# A nanobody against a bacterial CMP/dCMP-type deaminase domain

A protein surface that mixes greasy side chains, charged groups and exposed backbone poses a problem of matching. A partner must cover the hydrocarbon closely while replacing the hydrogen bonds that buried polar groups lose from water. Here that surface belonged to a bacterial CMP/dCMP-type deaminase domain-containing protein, and the partner was a nanobody of 124 residues. All structures and binding effects were predicted from computer models, and none was measured.

Target sequence: MNHFIELALEEARKGMLAGKGGPFGAAVVKDGQVLSIACNEVLYSQDPTAHAEILAIRRASELLRNYDLSGCIIYATGSPCPMCLAAIMWANIKTVYYSASLEEAEQIGFRDSMIYRHLRGEESILDMNQIKSGAVLALYEEYGKLGKAIY

Starting nanobody: QVQLVESGGGLVQAGGSLRLSCAASGRISDRWSMGWFRQAPGKEREFVAAILRAFDITYYADSVKGRFTISRDNAKNTVYLQMNSLKPEDTAVYYCAANSRPGLSLDEEDYDYWGQGTQVTVSS

Co-folded model of the target and the binder:
Amino acid sequence: MNHFIELALEEARKGMLAGKGGPFGAAVVKDGQVLSIACNEVLYSQDPTAHAEILAIRRASELLRNYDLSGCIIYATGSPCPMCLAAIMWANIKTVYYSASLEEAEQIGFRDSMIYRHLRGEESILDMNQIKSGAVLALYEEYGKLGKAIY
Amino acid sequence: QVQLVESGGGLVQAGGSLRLSCAASGRISDRWSMGWFRQAPGKEREFVAAILRAFDITYYADSVKGRFTISRDNAKNTVYLQMNSLKPEDTAVYYCAANSRPGLSLDEEDYDYWGQGTQVTVSS
Repeated sequence: MNHFIELALEEARKGMLAGKGGPFGAAVVKDGQVLSIACNEVLYSQDPTAHAEILAIRRASELLRNYDLSGCIIYATGSPCPMCLAAIMWANIKTVYYSASLEEAEQIGFRDSMIYRHLRGEESILDMNQIKSGAVLALYEEYGKLGKAIY
Repeated sequence: QVQLVESGGGLVQAGGSLRLSCAASGRISDRWSMGWFRQAPGKEREFVAAILRAFDITYYADSVKGRFTISRDNAKNTVYLQMNSLKPEDTAVYYCAANSRPGLSLDEEDYDYWGQGTQVTVSS
């Protein structure tokens, strides 16, 4: 077993047994250095976004004092859900290792398939409504004039 | 520069316990990891345990898991290795090491500060 996956698995087990959340763990690694390990904490913090991958990304960014995690690798006990995949992409992480497949996680009740169907246009989960605002567009223009970073 | 000084080694009977200490002089960051390696006579030095001081991430070699516990006291710049249920196979010189790059590593090549070592002898 890959030892980074083993670290993620051990964290997942500890968190699950402590009642913090589902049986999921993740580790962020750079140049062979483990920067973070996290488990699901949805139940602990009552935070629906507190997935292992999200927490591992946040902690790795905190350790490096950098939102850009280029060159990092993330190891996850299960296939990341669409939320976590987007977070991984926002972090500029290009390499993901995972163990359990999406189907294997669904066998114990964690279902991401409807989110994928929504994203592919096969199912409408969200009622998306646009409210146009000139003030919002003016704010975007103001940001551009400040010369701030695009991330 | 950082210097590491180990203490707490000695002679103990099988089944006994020892607590090793590693005091660091100089400034070390909580982003560093510190760890323990050991070398028995005629063998290569091997990883024992490490702790990333931020987040209290720990890792143990399979041979010591469940028997050894690594911990830290950042106020004292000290890392401890509590060794329980000692076996004659644990006989070695124990080295404290620090990795000044952010993160935790199992690879001794990533550790750039080393102590002089402390002898642990476990008699049968």

Numbering runs sequentially along each chain and follows no antibody scheme. In the starting model, the binder's R31 (CDR1), L52 and F55 (CDR2) and P102 (CDR3) gathered around the target's helical L63. The binder's I57 and CDR3 met the target strand running from Q33 to I37, while its Y59 lay against target L7. Every mutation below was made in the binder, on the best design so far.

## N99T+D110N

The binder was changed by N99T+D110N, and a large impairment of binding was predicted. In CDR3, N99 had hydrogen-bonded to target Q33, which D110 only grazed. The candidate had no reliable docked structure. Threonine may be too short to replace the asparagine's bond, but the two mutations could not be judged separately.

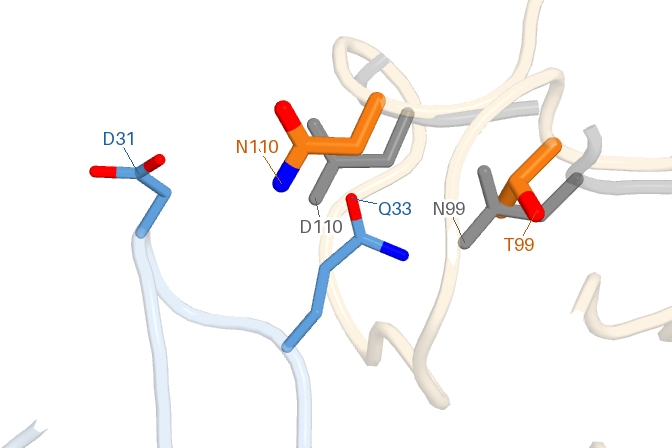
N99T+D110N near target D31 and Q33, with old side chains gray, new ones orange and target residues blue. In every panel, a dashed line is a polar contact in that particular model; the text counts only contacts that most of the models share.

## L52V+G103S

With L52V+G103S in place, the binder was expected to bind far worse. L52 had rested against target L63, and G103 in CDR3 had lightly brushed target Q33, V34, L35 and L63. The model no longer settled on a convincing complex. Valine shortens the hydrophobic reach, while serine adds atoms where glycine had no side chain, so either could have spoiled the fit.

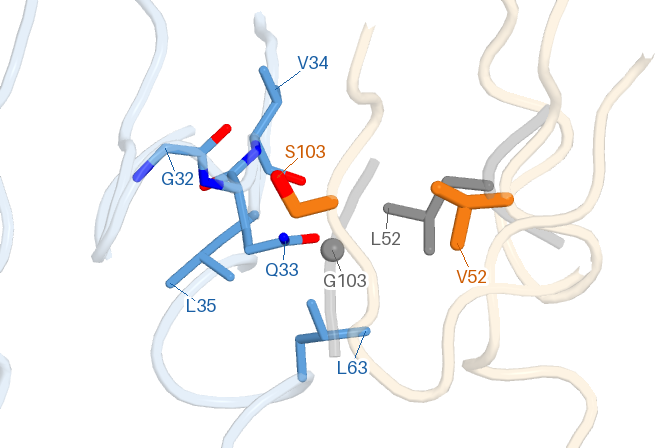
L52V+G103S with target Q33, V34, L35 and L63.

## L52E

L52E was a severe predicted setback. The leucine's contact with target L63 gave way to no dependable binding arrangement. This single mutation suggested that a carboxylate suits the spot poorly, probably because it would have to shed water beside hydrocarbon that offers nothing in return.

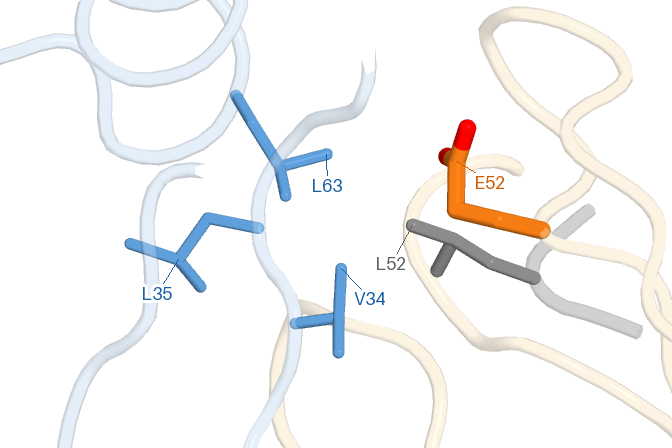
L52E beside target V34, L35 and L63.

## L104I+D110K

The paired mutation L104I+D110K enhanced predicted binding, and both changes were carried forward. L104 had formed a main-chain hydrogen bond with target V34. Isoleucine kept it and added nonpolar contact with that valine, consistent with the liking of β-branched residues for extended backbone. K110 reached beyond the aspartate's slight touch on target Q33 to hydrogen-bond with the backbone of target D31.

Nearby, the binder's P102 gained a backbone hydrogen bond to target Q33, while its R101 lost side-on contact with that glutamine. The gain belonged to the pair, since neither mutation was tried alone.

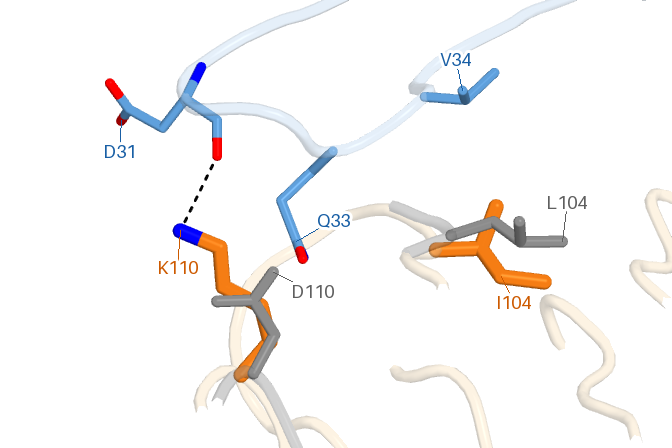
L104I+D110K with target D31, Q33 and V34.

## L52P+I104A

Carrying L52P+I104A, the binder was predicted to hold the target much less well, and no credible complex emerged. The mutations altered the contacts with target L63 and V34, respectively. Alanine can still make backbone bonds but covers little surface, and proline both shortens the side chain and constrains the loop.

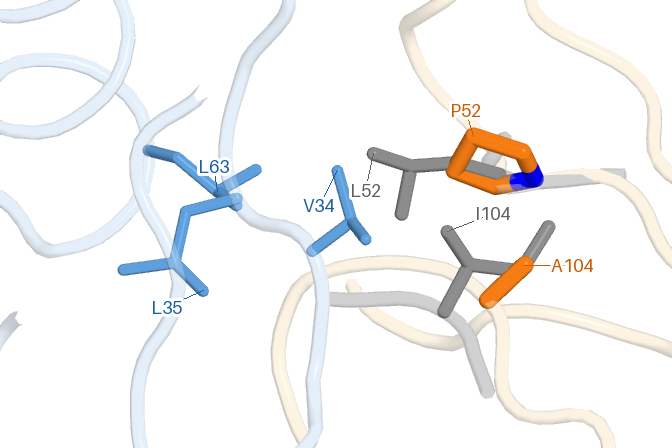
L52P+I104A near target V34, L35 and L63.

## I104N+S105D

I104N+S105D was likely a major setback. I104 had met target V34 through both backbone and side chain, whereas S105 only skimmed target G32 and Q33. The candidate's placement was too uncertain to assign new contacts. A polar amide beside the valine, or an added negative charge near target D31, could account for the loss.

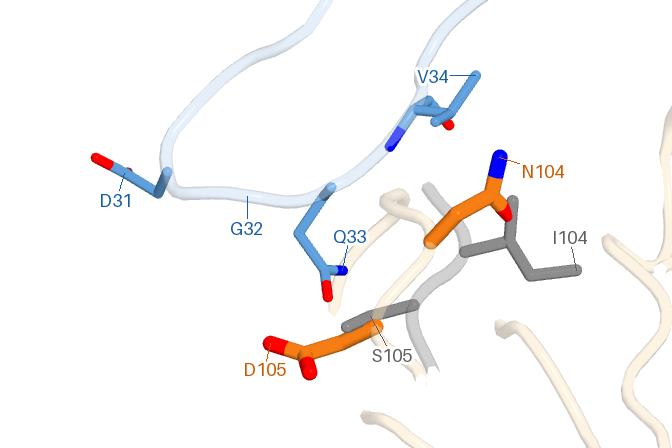
I104N+S105D with target D31, G32, Q33 and V34.

## F55P+G103D

The next change was F55P+G103D, and what followed was a steep fall in predicted binding. F55 had lain against target R59 and L63, and G103 had sat just off the target strand. No trustworthy docking remained. Proline removed a broad aromatic face and aspartate brought charge close to nonpolar residues, both plausible liabilities.

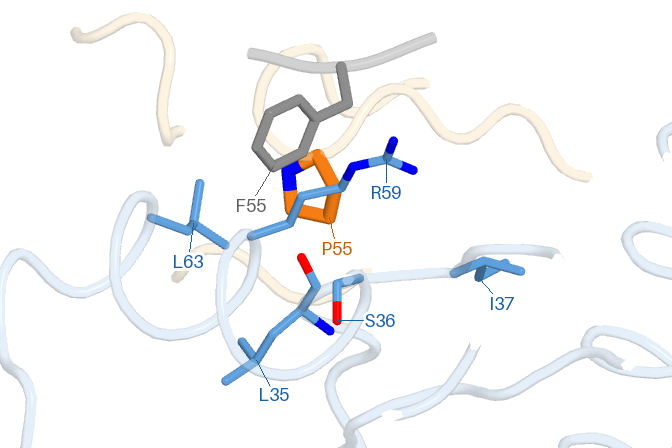
F55P with target L35, I37, R59 and L63.

## S105H+K110L

With S105H+K110L, the computed binding was far poorer, and the binder found no well-defined position. Leucine could not reproduce the lysine's hydrogen bond to the backbone of target D31. Histidine introduced a ring where serine had only just met target G32 and Q33, perhaps crowding the strand.

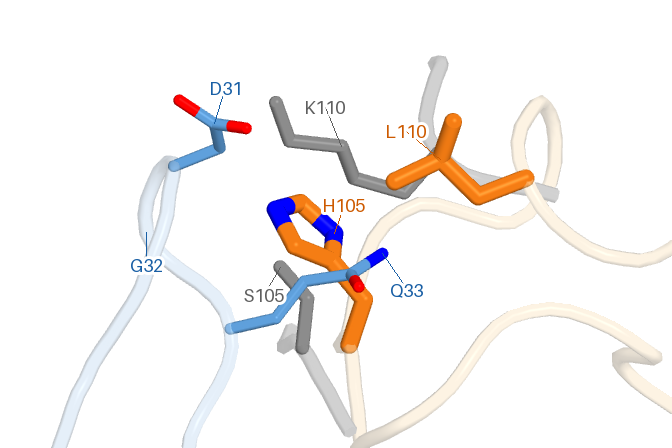
S105H+K110L beside target D31, G32 and Q33.

## L52P+L106T

L52P+L106T was predicted to be a large step backward, with no persuasive bound structure. L106 in CDR3 had made only marginal contact with target H3. Suspicion therefore fell more on proline replacing L52 against target L63, although threonine could also have disturbed its own loop.

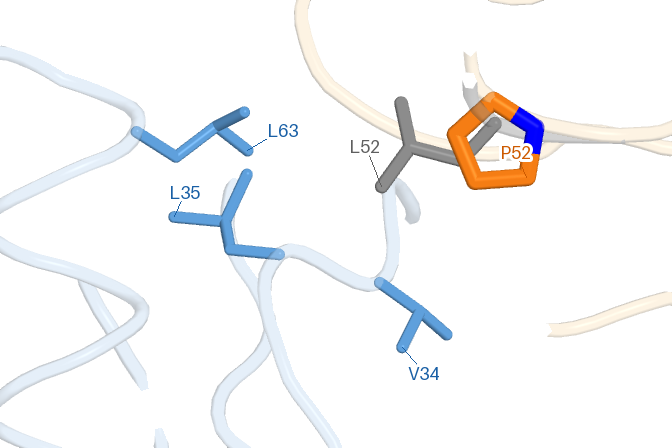
L52P near target V34, L35 and L63.

## P102L+G103S

The binder received P102L+G103S, and its expected binding dropped sharply. P102 had nestled against target L63 and L64 while its backbone bonded to target Q33. The candidate could not be docked with any assurance. Proline restricts backbone angles and glycine permits unusual ones, so replacing both may have undone the loop shape that served helix and strand together.

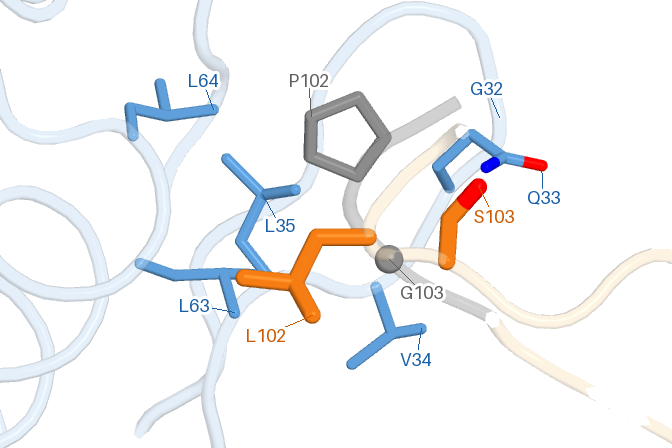
P102L+G103S with target Q33, V34, L63 and L64.

## Y59F

With Y59F in place, the binder was predicted to bind better, and the mutation was retained. In the best design so far, this CDR2 tyrosine had hydrogen-bonded to target H3 and leaned against H3 and L7. Phenylalanine gave up the histidine, kept target L7 and added target V34 and I37.

Only a hydroxyl had been removed, so the ring apparently sat better among aliphatic side chains without it. A hydrogen bond can be worth less than the nonpolar fit it prevents.

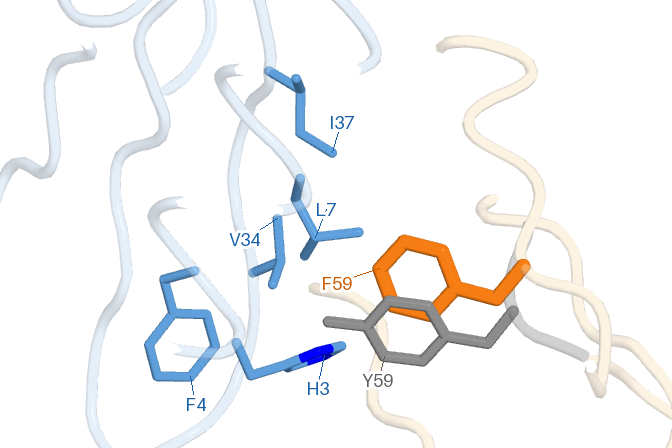
Y59F among target H3, F4, L7, V34 and I37.

## A54H+L106F

A54H+L106F was a likely improvement, and both mutations were kept. A54 in CDR2 had scarcely reached target L63. Histidine lay against target E62 and L63 and hydrogen-bonded to the glutamate, a natural use of a ring that is both flat and polar. At position 106, a faint contact with target H3 became an equally faint one with target L7. The contacts pointed to histidine as the larger contributor, but no candidate isolated it.

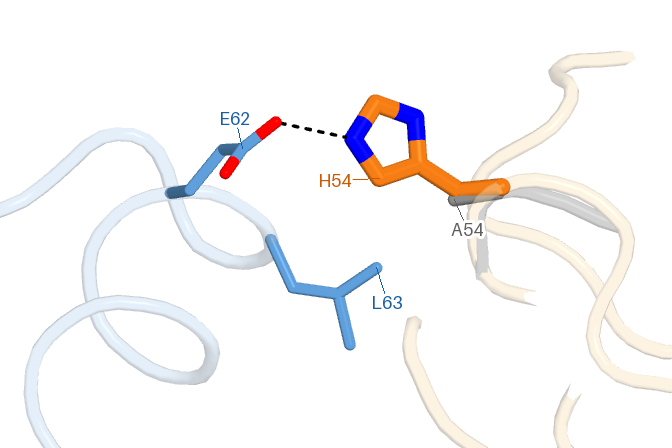
A54H with target E62 and L63.

## R31M+N99Q

R31M+N99Q brought a heavy predicted loss of binding and left the complex unresolved. The binder's R31 had touched target L63 and hydrogen-bonded to its backbone, despite lying near the like charge of target R65. Methionine removed that charge but also the hydrogen-bond donor. Glutamine lengthened the amide that had bonded to target Q33, possibly misplacing it. Any relief of repulsion evidently fell short of the combined cost.

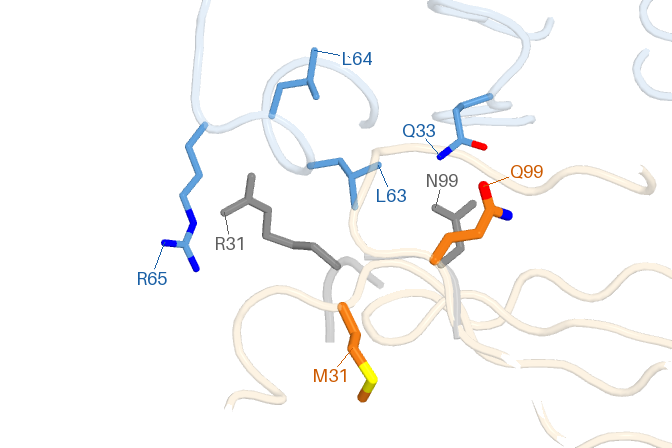
R31M+N99Q near target Q33, L63, L64 and R65.

## I57T+K110L

Bearing I57T+K110L, the binder was expected to bind worse. I57 had covered target S36 and I37, whereas the smaller, more polar threonine only brushed I37. L110 preserved the lysine's contact with target Q33 but lost the bond to the backbone of target D31. A salt bridge from the binder's framework K65 to target E10 appeared without making up the difference.

Because this candidate still docked, the earlier collapse with S105H+K110L may have owed more to the histidine, although the two backgrounds differed.

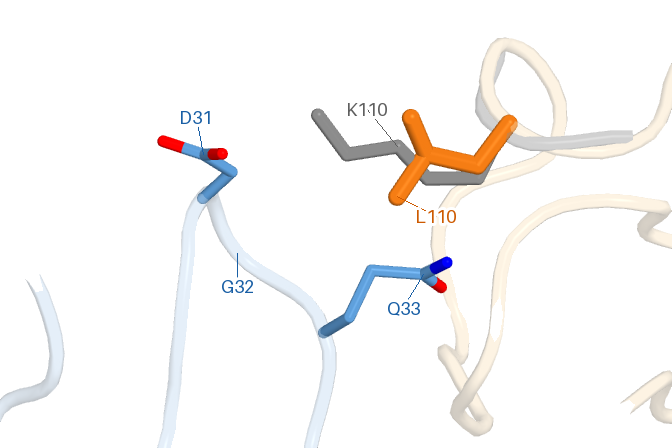
K110L beside target D31, G32 and Q33.

## H54P+G103A

H54P+G103A was computed to be a serious setback, with no reliable model of the complex. Proline could not supply the histidine's bond to target E62, and alanine added a methyl group where G103 approached the target strand and L63. Every candidate lacking this glycine had fared badly, suggesting tight space or a special backbone shape, but each also carried another mutation.

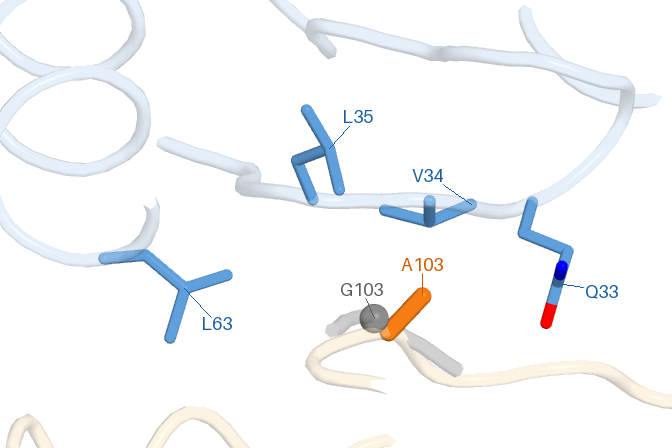
G103A with target Q33, V34, L35 and L63.

## L52I+I104L

Two exchanges between isomers, L52I+I104L, greatly impaired predicted binding. I52 only grazed target V34, L35 and L63, where leucine had sat firmly against L63. L104 kept the main-chain bond to target V34 but lost the side-chain contact.

Elsewhere, the binder's H54 slipped off target L63, I57 left target S36, and R101 lost a backbone bond to target Q33. New contacts from binder F59 to target I37 and binder K65 to target E10 did not compensate. With size and hydrophobicity essentially unchanged, the position of the branch seemed to matter.

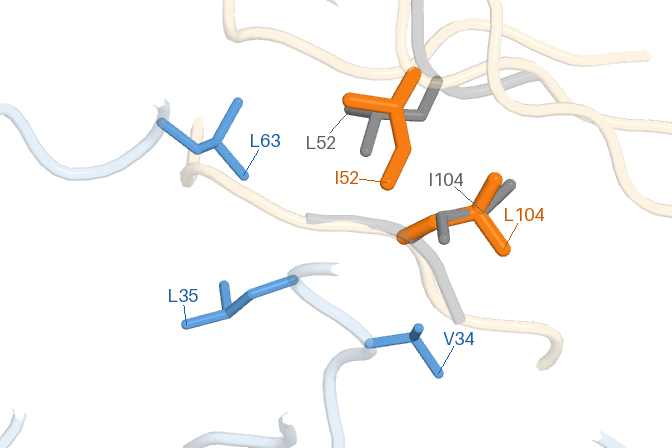
L52I+I104L with target V34, L35 and L63.

## F55L

With F55L, the modelled binding was weaker. Phenylalanine had spanned target R59, E62 and L63, while leucine retained only R59. The binder's H54 also lost its bond to target E62, and its I57 lost target S36, suggesting that the ring had helped position its neighbors.

The binder's F59 gained target I37, and salt bridges formed from binder D30 to target R65 and binder K65 to target E10. Such exposed ion pairs compete with water, which may explain why they did not offset the lost ring.

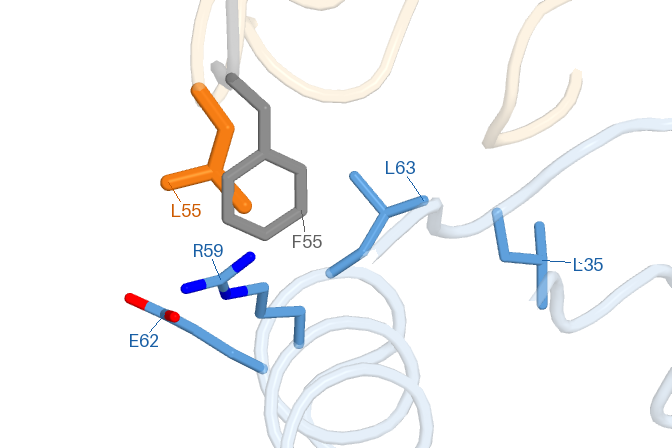
F55L beside target L35, R59, E62 and L63.

## The resulting design

The best design overall combined A54H+Y59F+L104I+L106F+D110K. Its predicted binding was far better than that of the starting nanobody, although the modelled interface was only moderately certain.

Final sequence: QVQLVESGGGLVQAGGSLRLSCAASGRISDRWSMGWFRQAPGKEREFVAAILRHFDITFYADSVKGRFTISRDNAKNTVYLQMNSLKPEDTAVYYCAANSRPGISFDEEKYDYWGQGTQVTVSS

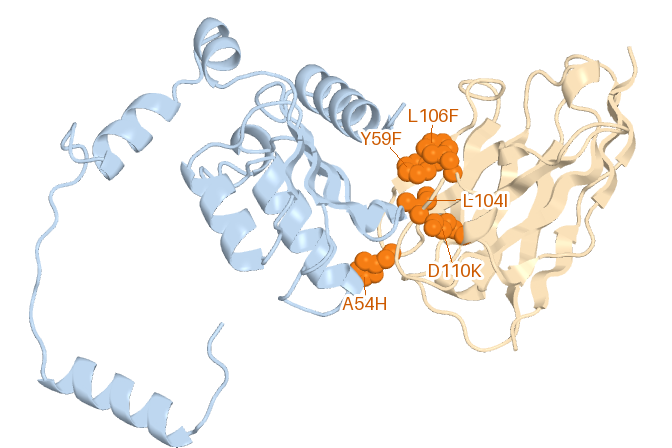
The whole final complex, with the target pale blue, the binder pale orange and side chains that differ from the start as orange spheres.

## What the predictions favor at this site

Around target L63, the predictions favored close, well-shaped cover from the binder: leucine at 52, an aromatic ring at 55 and proline at 102. Polar partners bordered that cover, with binder R31 bonding to the backbone of target L63 and binder H54 to target E62.

Along the target strand, they favored isoleucine at binder position 104, meeting V34 through backbone and side chain, isoleucine at 57 over S36 and I37, and phenylalanine at 59 between V34 and L7. The binder's N99 and the backbones of R101 and P102 bonded to target Q33, and lysine at 110 reached the backbone of target D31. The evidence was most direct for positions 52, 55 and 59, which were mutated singly.

The models argued against charge or altered branching at binder position 52, a smaller side chain at 55, and trading nonpolar contact for peripheral salt bridges. Less certainly, because these mutations came in pairs, they disfavored new prolines in CDR2, polar residues at 57 or 104, larger residues at 105 and any replacement of G103.